Researcher: The target is an HTH arsR-type domain-containing protein from unclassified Elusimicrobiota, with this sequence: MQYERIFKALSDKTRLRILYVLLKAGKALCICEIMDALQLAHYNISRHMKDLKVTGLVNEKRVGKFIFYALDDSGNRFIKDIIKAVDSIPGNDFRDDMGRLKKRLSLREDNKCVIGILKNGISK

The starting binder is a 124-residue nanobody: QVQLVESGGGLVQAGGSLRLSCAASERTFSNYPVGWFRQAPGKEREFVAAITSILGRTDYADSVKGRFTISRDNNKNTISLQMNSLKPEDTAVYYCAALNFPIDRRYPEYYDHWGQGTQVTVSS

The predicted pose of the binder on its target:
């Protein structure tokens, strides 16, 4: 484990927002859901997700045609302490992200991600 | 290979209490999100409760909320389900399960490791 890389990863607000929404959701999210929550483009989220994956803070799993991302729930004590630190950040900075995430998650069908970015707040 | 063993089931009068325990063969069990599920005769296996590994966040089925409490003891490598105010409709085989990747803790198809179950019978 390269501890300095973990702290470097945490020094970016977008990566903190990603970690925060994954943490508060308490479940894996697909990239489209993270994009809608943060209102950021695919390339932006994908780049930051790559950085988070290399540190071991985030894992991915392919399920069908979707790639899901989750916090590393493996119980590494250092990672757990880092996640506790992120959880302690006051929620007012992330309120809008969480509101949009909650709305996006309500659109899941049979517990699967809905394809595409919503237009006018409706995905079909 | 993770092996899960439930204990604490039995026969109890309505209004009574039972405490179920789930133990694992591997020391890394504390690193897994864990869920409790139950299955009554002729019914599908249903979600009862879950607890995360990192923050110990809990989730409960509406039918048991306020009566059941899930907790984790990382020192003993066990998960417990305290079941209070038991009703005849709580009669079922109770299973603990561990989740490697948390797509959704409420759905049994996402759980990777299962115990063999313990019978809970609530008499009127």
């Amino acid at each position: 484990m390269q501890y300095e890389r973990i702290f470097k990863a945490l020094s970016d607000k977008t990566r903190l927002r990603i970690l925060y929404v994954l943490l508060k959701a308490g479940k894996a999210l697909c990239i489209c859901e993270i994009m809608d929550a943060l209102q950021l483009a695919h390339y932006n989220i994908s780049r930051h997700m790559k950085d988070l994956k290399v540190t071991g803070l985030v894992n991915e799993k392919r399920v069908g045609k979707f790639i899901f991302y989750a916090l590393d729930d493996s119980g590494n004590r250092f990672i757990k302490d880092i996640i506790k630190a992120v959880d302690s950040i006051p929620g007012n900075d992330f309120r809008d992200d969480m509101g949009r995430l909650k709305k996006r998650l309500s659109l899941r069908e049979d517990n699967k991600c809905v394809i595409g970015i919503l237009k006018n707040g409706i995905s079909k | 290979q993770v092996q899960l063993v439930e204990s604490g089931g039995g026969l109890v009068q309505a209004g009574g209490s039972l405490r179920l325990s789930c133990a694992a063969s591997e020391r890394t069990f504390s690193n897994y999100p864990v869920g409790w599920f139950r299955q009554a005769p002729g019914k599908e296996r249903e979600f009862v409760a879950a607890i995360t590994s990192i923050l110990g966040r809990t989730d409960y089925a509406d039918s048991v909320k306020g009566r059941f409490t899930i907790s984790r003891d990382n020192n003993k490598n066990t998960i417990s389900l305290q079941m209070n105010s038991l009703k005849p409709e709580d009669t079922a085989v109770y299973y603990c399960a561990a989740l490697n990747f948390p797509i959704d803790r409420r759905y049994p198809e996402y759980y990777d490791h299962w115990g063999q179950g313990t019978q809970v019978t609530v008499s009127s």

Where do they meet?

Modeller: The structures and binding effects here are a model's predictions, presumably reasonable but not measured. Numbering runs sequentially along each chain, and residues are the binder's unless I assign them to the target.

In CDR3, Phe101 lies across the target's Ala28 and strand residues Asn59 to Lys61 and Phe68 to Ala70. Pro102 and Ile103 sit alongside, and Asp104 forms a salt bridge with target Lys27. In CDR2, Ile54, Leu55 and Arg57 reach the target's helices, while CDR1 meets its loop at Asp73 to Gly75.

Researcher: Is a design with Pro102 to Gly and Arg105 to Gly better, worse or the same as the start?

Modeller: Worse, by prediction. Pro102 makes a backbone hydrogen bond with target Ala28 and rests on target Ala70, while Arg105 bonds to the backbone of target Gly26. The variant cannot be placed reliably. Two glycines may loosen the loop too much, but neither can be blamed individually.

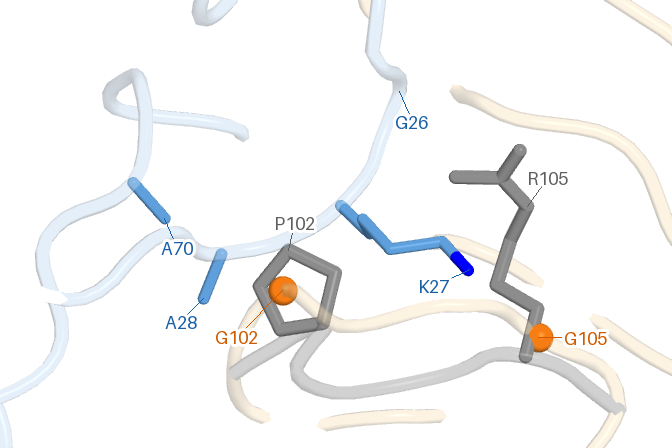
Pro102 to Gly and Arg105 to Gly overlaid on the earlier pose, with old side chains gray, new ones orange, and target Gly26, Lys27, Ala28 and Ala70 blue. Here and below, any dashes link polar atoms that lie close in one sampled model; the description keeps to bonds found in a majority of the models.

Researcher: Would Pro102 to Arg make the binder better?

Modeller: Probably not; it is predicted to be worse. Proline's compact ring restrains the backbone beside target Ala28, and a long, flexible arginine may unsettle this version of the loop. Its contacts are uncertain. The start remains the running best.

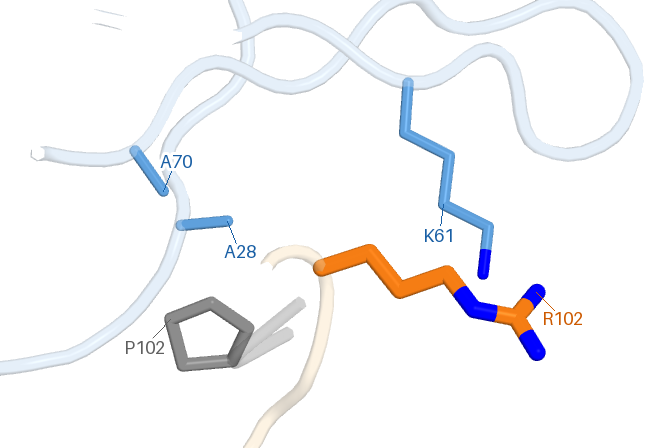
Pro102 to Arg overlaid on the earlier pose, near target Ala28, Lys61 and Ala70.

Researcher: If Ile103 to Met were the only difference, would binding remain the same?

Modeller: No, predicted binding increases greatly. Both side chains lie against target Val63 and Phe68, but unbranched methionine may adapt better to that hydrophobic patch. Elsewhere, Ile54 gains contact with target Leu71, Asp104 settles against target Lys27, and Tyr110 hydrogen-bonds to the backbone of target Asn111. This design becomes the running best.

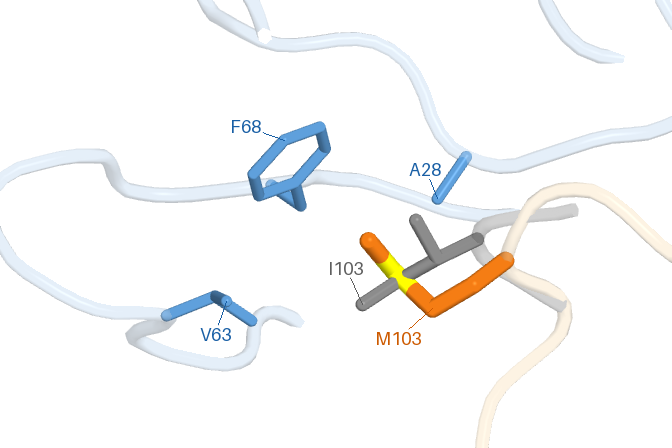
Ile103 to Met beside target Ala28, Val63 and Phe68.

Researcher: Compared with that running best, does Asn31 to Ser improve binding?

Modeller: No, modelled binding is about level. In CDR1, Asn31 rests against target Ser74, whereas the shorter serine only grazes target Asp73 and Lys80. That contact seems to matter little, and Asn31 stays.

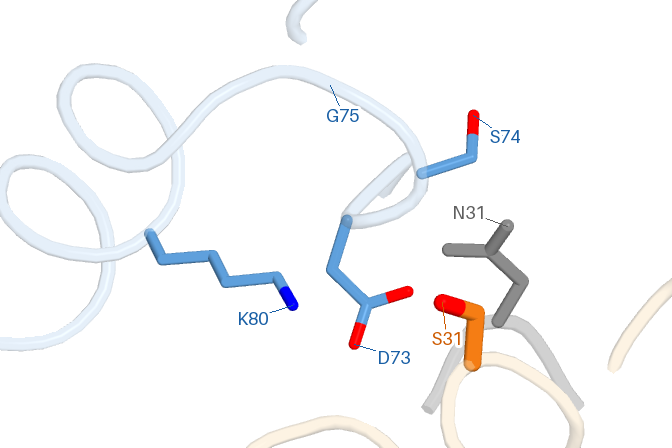
Asn31 to Ser near target Asp73, Ser74, Gly75 and Lys80.

Researcher: Is Asn31 to Ser together with Pro102 to Arg better, worse or the same?

Modeller: Far worse in the prediction. There is no dependable arrangement to show what replaces the contacts with target Ser74, Ala28 and Ala70. Since serine alone changes little, suspicion falls on the arginine.

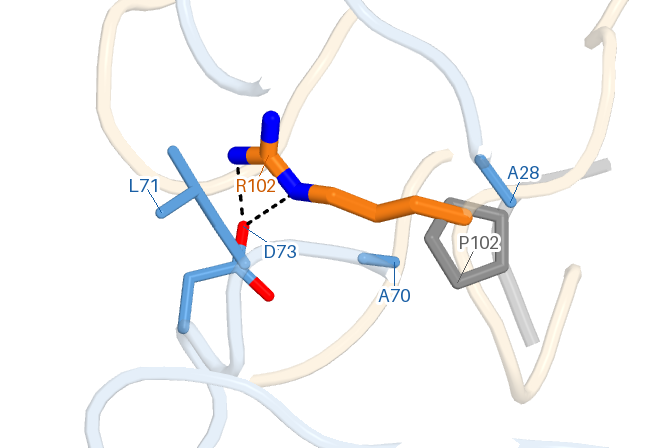
Pro102 to Arg with target Ala28, Ala70, Leu71 and Asp73.

Researcher: Would Thr52 to Lys make the binder better?

Modeller: Probably not; computed binding is weaker. Thr52, in CDR2, has no consistent contact with the target. Lysine just brushes target Gly26, and Arg57 loses its hydrogen bond to the backbone of target Leu23. The extra length and positive charge may disturb the loop for little return.

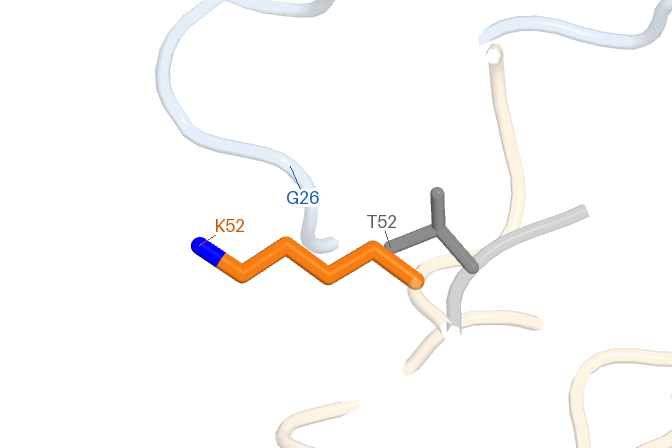
Thr52 to Lys near target Gly26.

Researcher: If Pro102 to Arg were the only change, now with Met103 present, would binding remain the same?

Modeller: No, it is expected to fall sharply. Proline's fit against target Ala28 and Ala70 gives way to an uncertain placement. Met103 therefore does not make the arginine acceptable, and the loss occurs without Ser31.

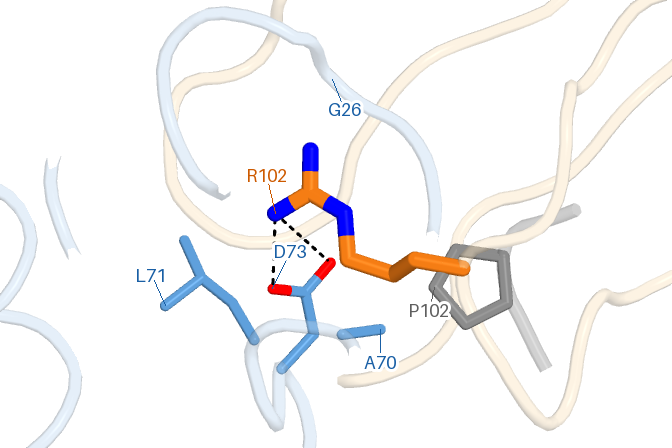
Pro102 to Arg among target Gly26, Ala70, Leu71 and Asp73.

Researcher: Against the running best, does Pro102 to Ser improve binding?

Modeller: No, predicted binding declines. Serine keeps the backbone hydrogen bond with target Ala28 but loses the contact with target Ala70, and Met103 comes away from target Val63. The backbone bond alone seems insufficient when the side chain adds little.

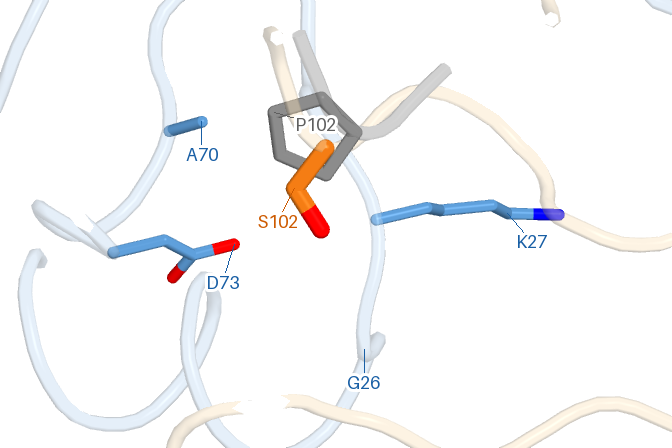
Pro102 to Ser with target Gly26, Lys27, Ala70 and Asp73.

Researcher: Is Thr52 to Val with Phe101 to Met better, worse or the same?

Modeller: Much worse, as modelled. Thr52 has no lasting contact to lose, while Phe101 spreads over the target's strands. Losing that flat ring is a plausible cause, but the substitutions come together and the new contacts are unresolved.

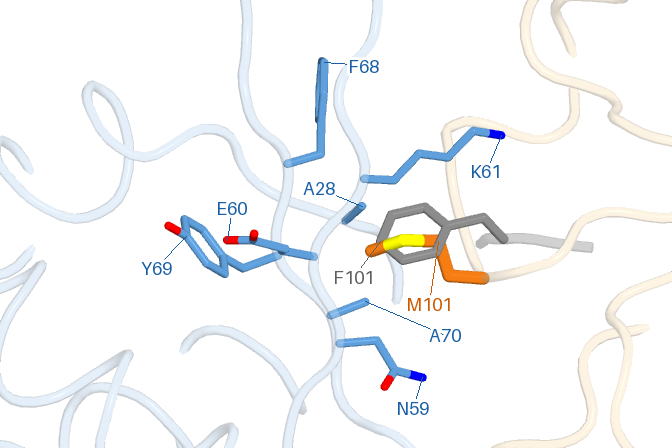
Phe101 to Met with target Ala28, Asn59 to Lys61 and Phe68 to Ala70.

Researcher: Would Arg57 to Gln make the binder better?

Modeller: Probably not; the prediction is about unchanged. Arginine bonds to the backbone of target Leu23 and forms a salt bridge with target Asp87, but sits near the positive target Lys24. Glutamine only skims target Leu23, Lys24 and Gly26, while Asn31 and Leu55 lose contact with target Ser74 and Lys84, respectively. Relief from repulsion may offset those losses. Arg57 stays.

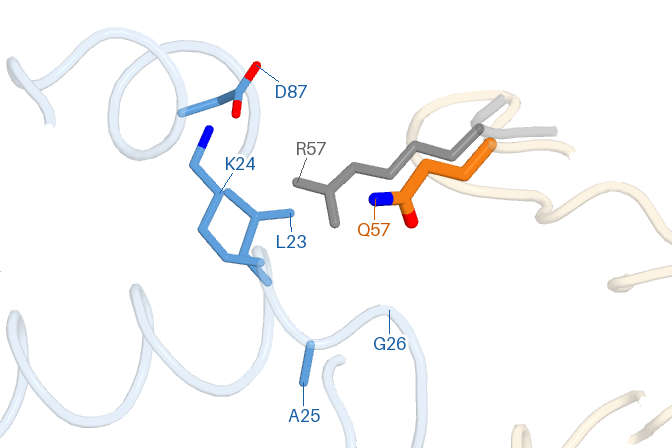
Arg57 to Gln near target Leu23, Lys24, Gly26 and Asp87.

Researcher: If Ile54 to Leu and Met103 to Phe were the only differences, would binding remain the same?

Modeller: No, it is predicted to decrease. Leucine keeps isoleucine's contacts with target Leu71, Asp73 and Ile83. Phenylalanine keeps target Val63 and Phe68 and adds target Lys61. These contacts don't explain the decline, and either substitution could be responsible.

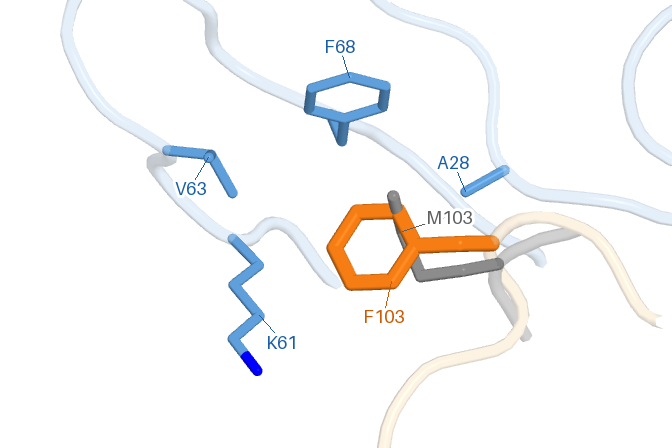
Met103 to Phe beside target Ala28, Lys61, Val63 and Phe68.

Researcher: Compared with the running best, does Phe101 to Leu improve binding?

Modeller: No, computed binding drops steeply. The design has no trustworthy placement on the target. Leucine is hydrophobic too, so this suggests that the surface around target Lys61, Phe68 and Ala70 needs the breadth of an aromatic ring. The design containing Met101 fits that reading.

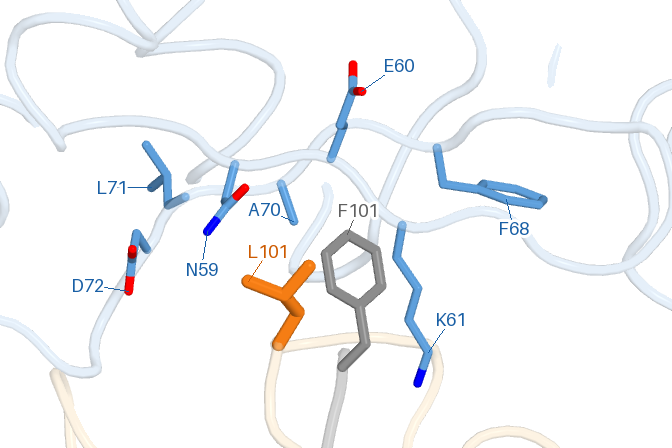
Phe101 to Leu with target Asn59 to Lys61, Phe68 and Ala70 to Asp72.

Researcher: Is Asp104 to Asn better, worse or the same?

Modeller: Far worse, by prediction. Aspartate touches target Lys27 and Asn111 and pairs with the lysine's charge. Neutral asparagine hydrogen-bonds to target Asn111 but gives up the salt bridge. Tyr110 also loses its bond to target Asn111, although Asn31 gains one to target Lys80. With the two side chains so alike in size, the negative charge is probably what matters.

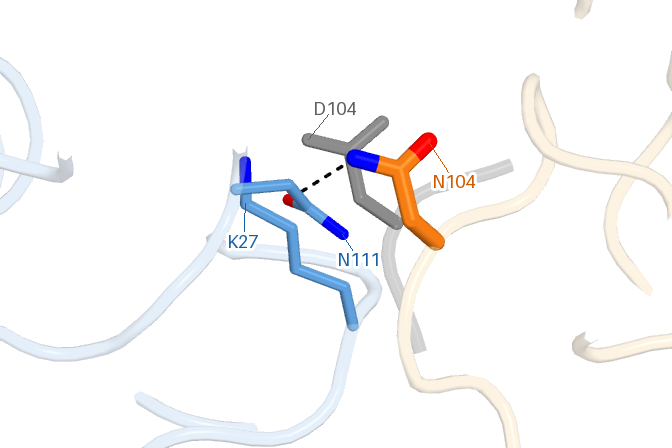
Asp104 to Asn beside target Lys27 and Asn111.

Researcher: Would Pro102 to Gly alone make the binder better?

Modeller: Probably not; it is modelled as much worse. Glycine has no side chain to lay against target Ala70, and it frees the backbone that bonds to target Ala28. Either could hurt, though the variant's structure is too uncertain to tell.

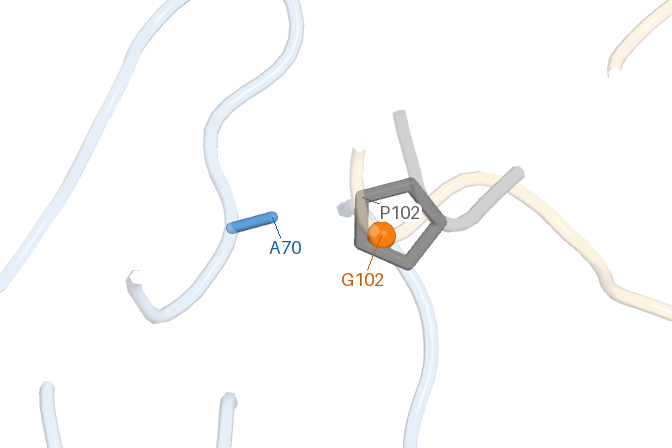
Pro102 to Gly near target Ala70.

Researcher: If Pro102 to Arg and Arg105 to Leu were the only differences, would binding remain the same?

Modeller: No, predicted binding rises greatly. Arg102 keeps the backbone bond with target Ala28, trades target Ala70 for Gly26, Lys27 and Leu71, and forms a salt bridge with target Asp73. Leu105 merely grazes target Gly26, where arginine made a hydrogen bond. Met103 gains a backbone bond with target Ala28, and Asn31 and Ile54 engage target Lys80. Lost are Arg57's bond to target Leu23 and the packing of Met103 and Asp104 against target Val63 and Asn111, respectively.

Arg102 alone fares far worse on the same background, so Leu105 changes its effect. Perhaps removing Arg105 relieves crowding or excess positive charge near target Gly26 and Lys27. Leu105 is untested alone, so the credit belongs to the pair, which joins Met103 in the running best.

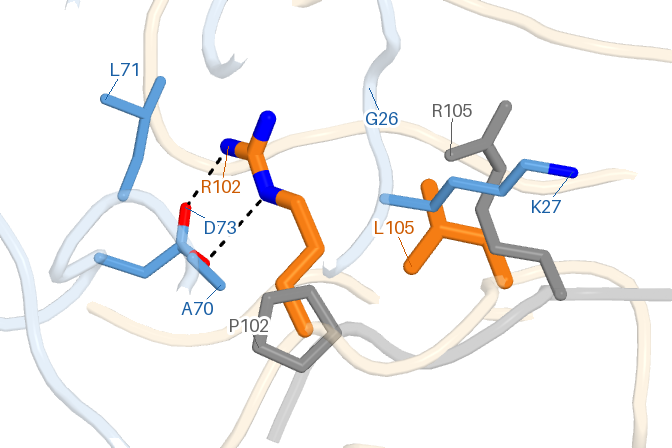
Pro102 to Arg and Arg105 to Leu with target Gly26, Lys27, Ala70, Leu71 and Asp73.

Researcher: Against that running best, does Gly56 to Asp improve binding?

Modeller: Yes, modelled binding improves, and the substitution is kept. Neither residue makes a consistent target contact, though nearby Ser53 now lies against target Asp73. Aspartate may steady CDR2 or balance its charge, but direct contacts don't account for the gain.

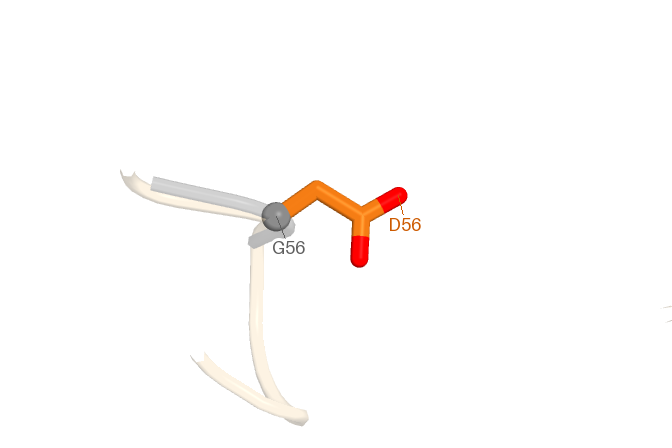
Gly56 to Asp, with no target residue close enough to be drawn.

Researcher: Which design is best overall?

Modeller: The one carrying Gly56 to Asp, Pro102 to Arg, Ile103 to Met and Arg105 to Leu. Its interface is confidently modelled, and it is predicted to bind far better than the start. Its sequence is: QVQLVESGGGLVQAGGSLRLSCAASERTFSNYPVGWFRQAPGKEREFVAAITSILDRTDYADSVKGRFTISRDNNKNTISLQMNSLKPEDTAVYYCAALNFRMDLRYPEYYDHWGQGTQVTVSS

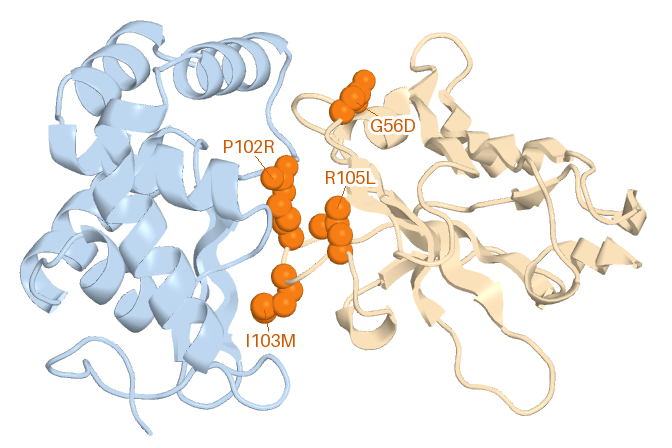
The final complex, with the target pale blue, the binder pale orange and side chains that differ from the start as orange spheres.

Researcher: What does this target want from a binder?

Modeller: The predictions favor an interface led by CDR3: a broad aromatic ring at 101 on the target's strands, flexible methionine at 103 against target Phe68, and a negative charge at 104 facing target Lys27. The backbones of 102 and 103 both bond to target Ala28. At 102 they favor arginine reaching target Asp73 when Leu105 accompanies it; with Arg105, proline is the best residue tried.

Around that core, hydrophobic Ile54 and Leu55 rest on the target's helix from Lys80 to Asp87, and aspartate is favored at 56. Positions 31 and 57 tolerate serine and glutamine, respectively. The predictions argue against leucine at 101, glycine or serine at 102, arginines at both 102 and 105, neutral asparagine at 104, lysine at 52, and the pairings of Val52 with Met101 and Leu54 with Phe103.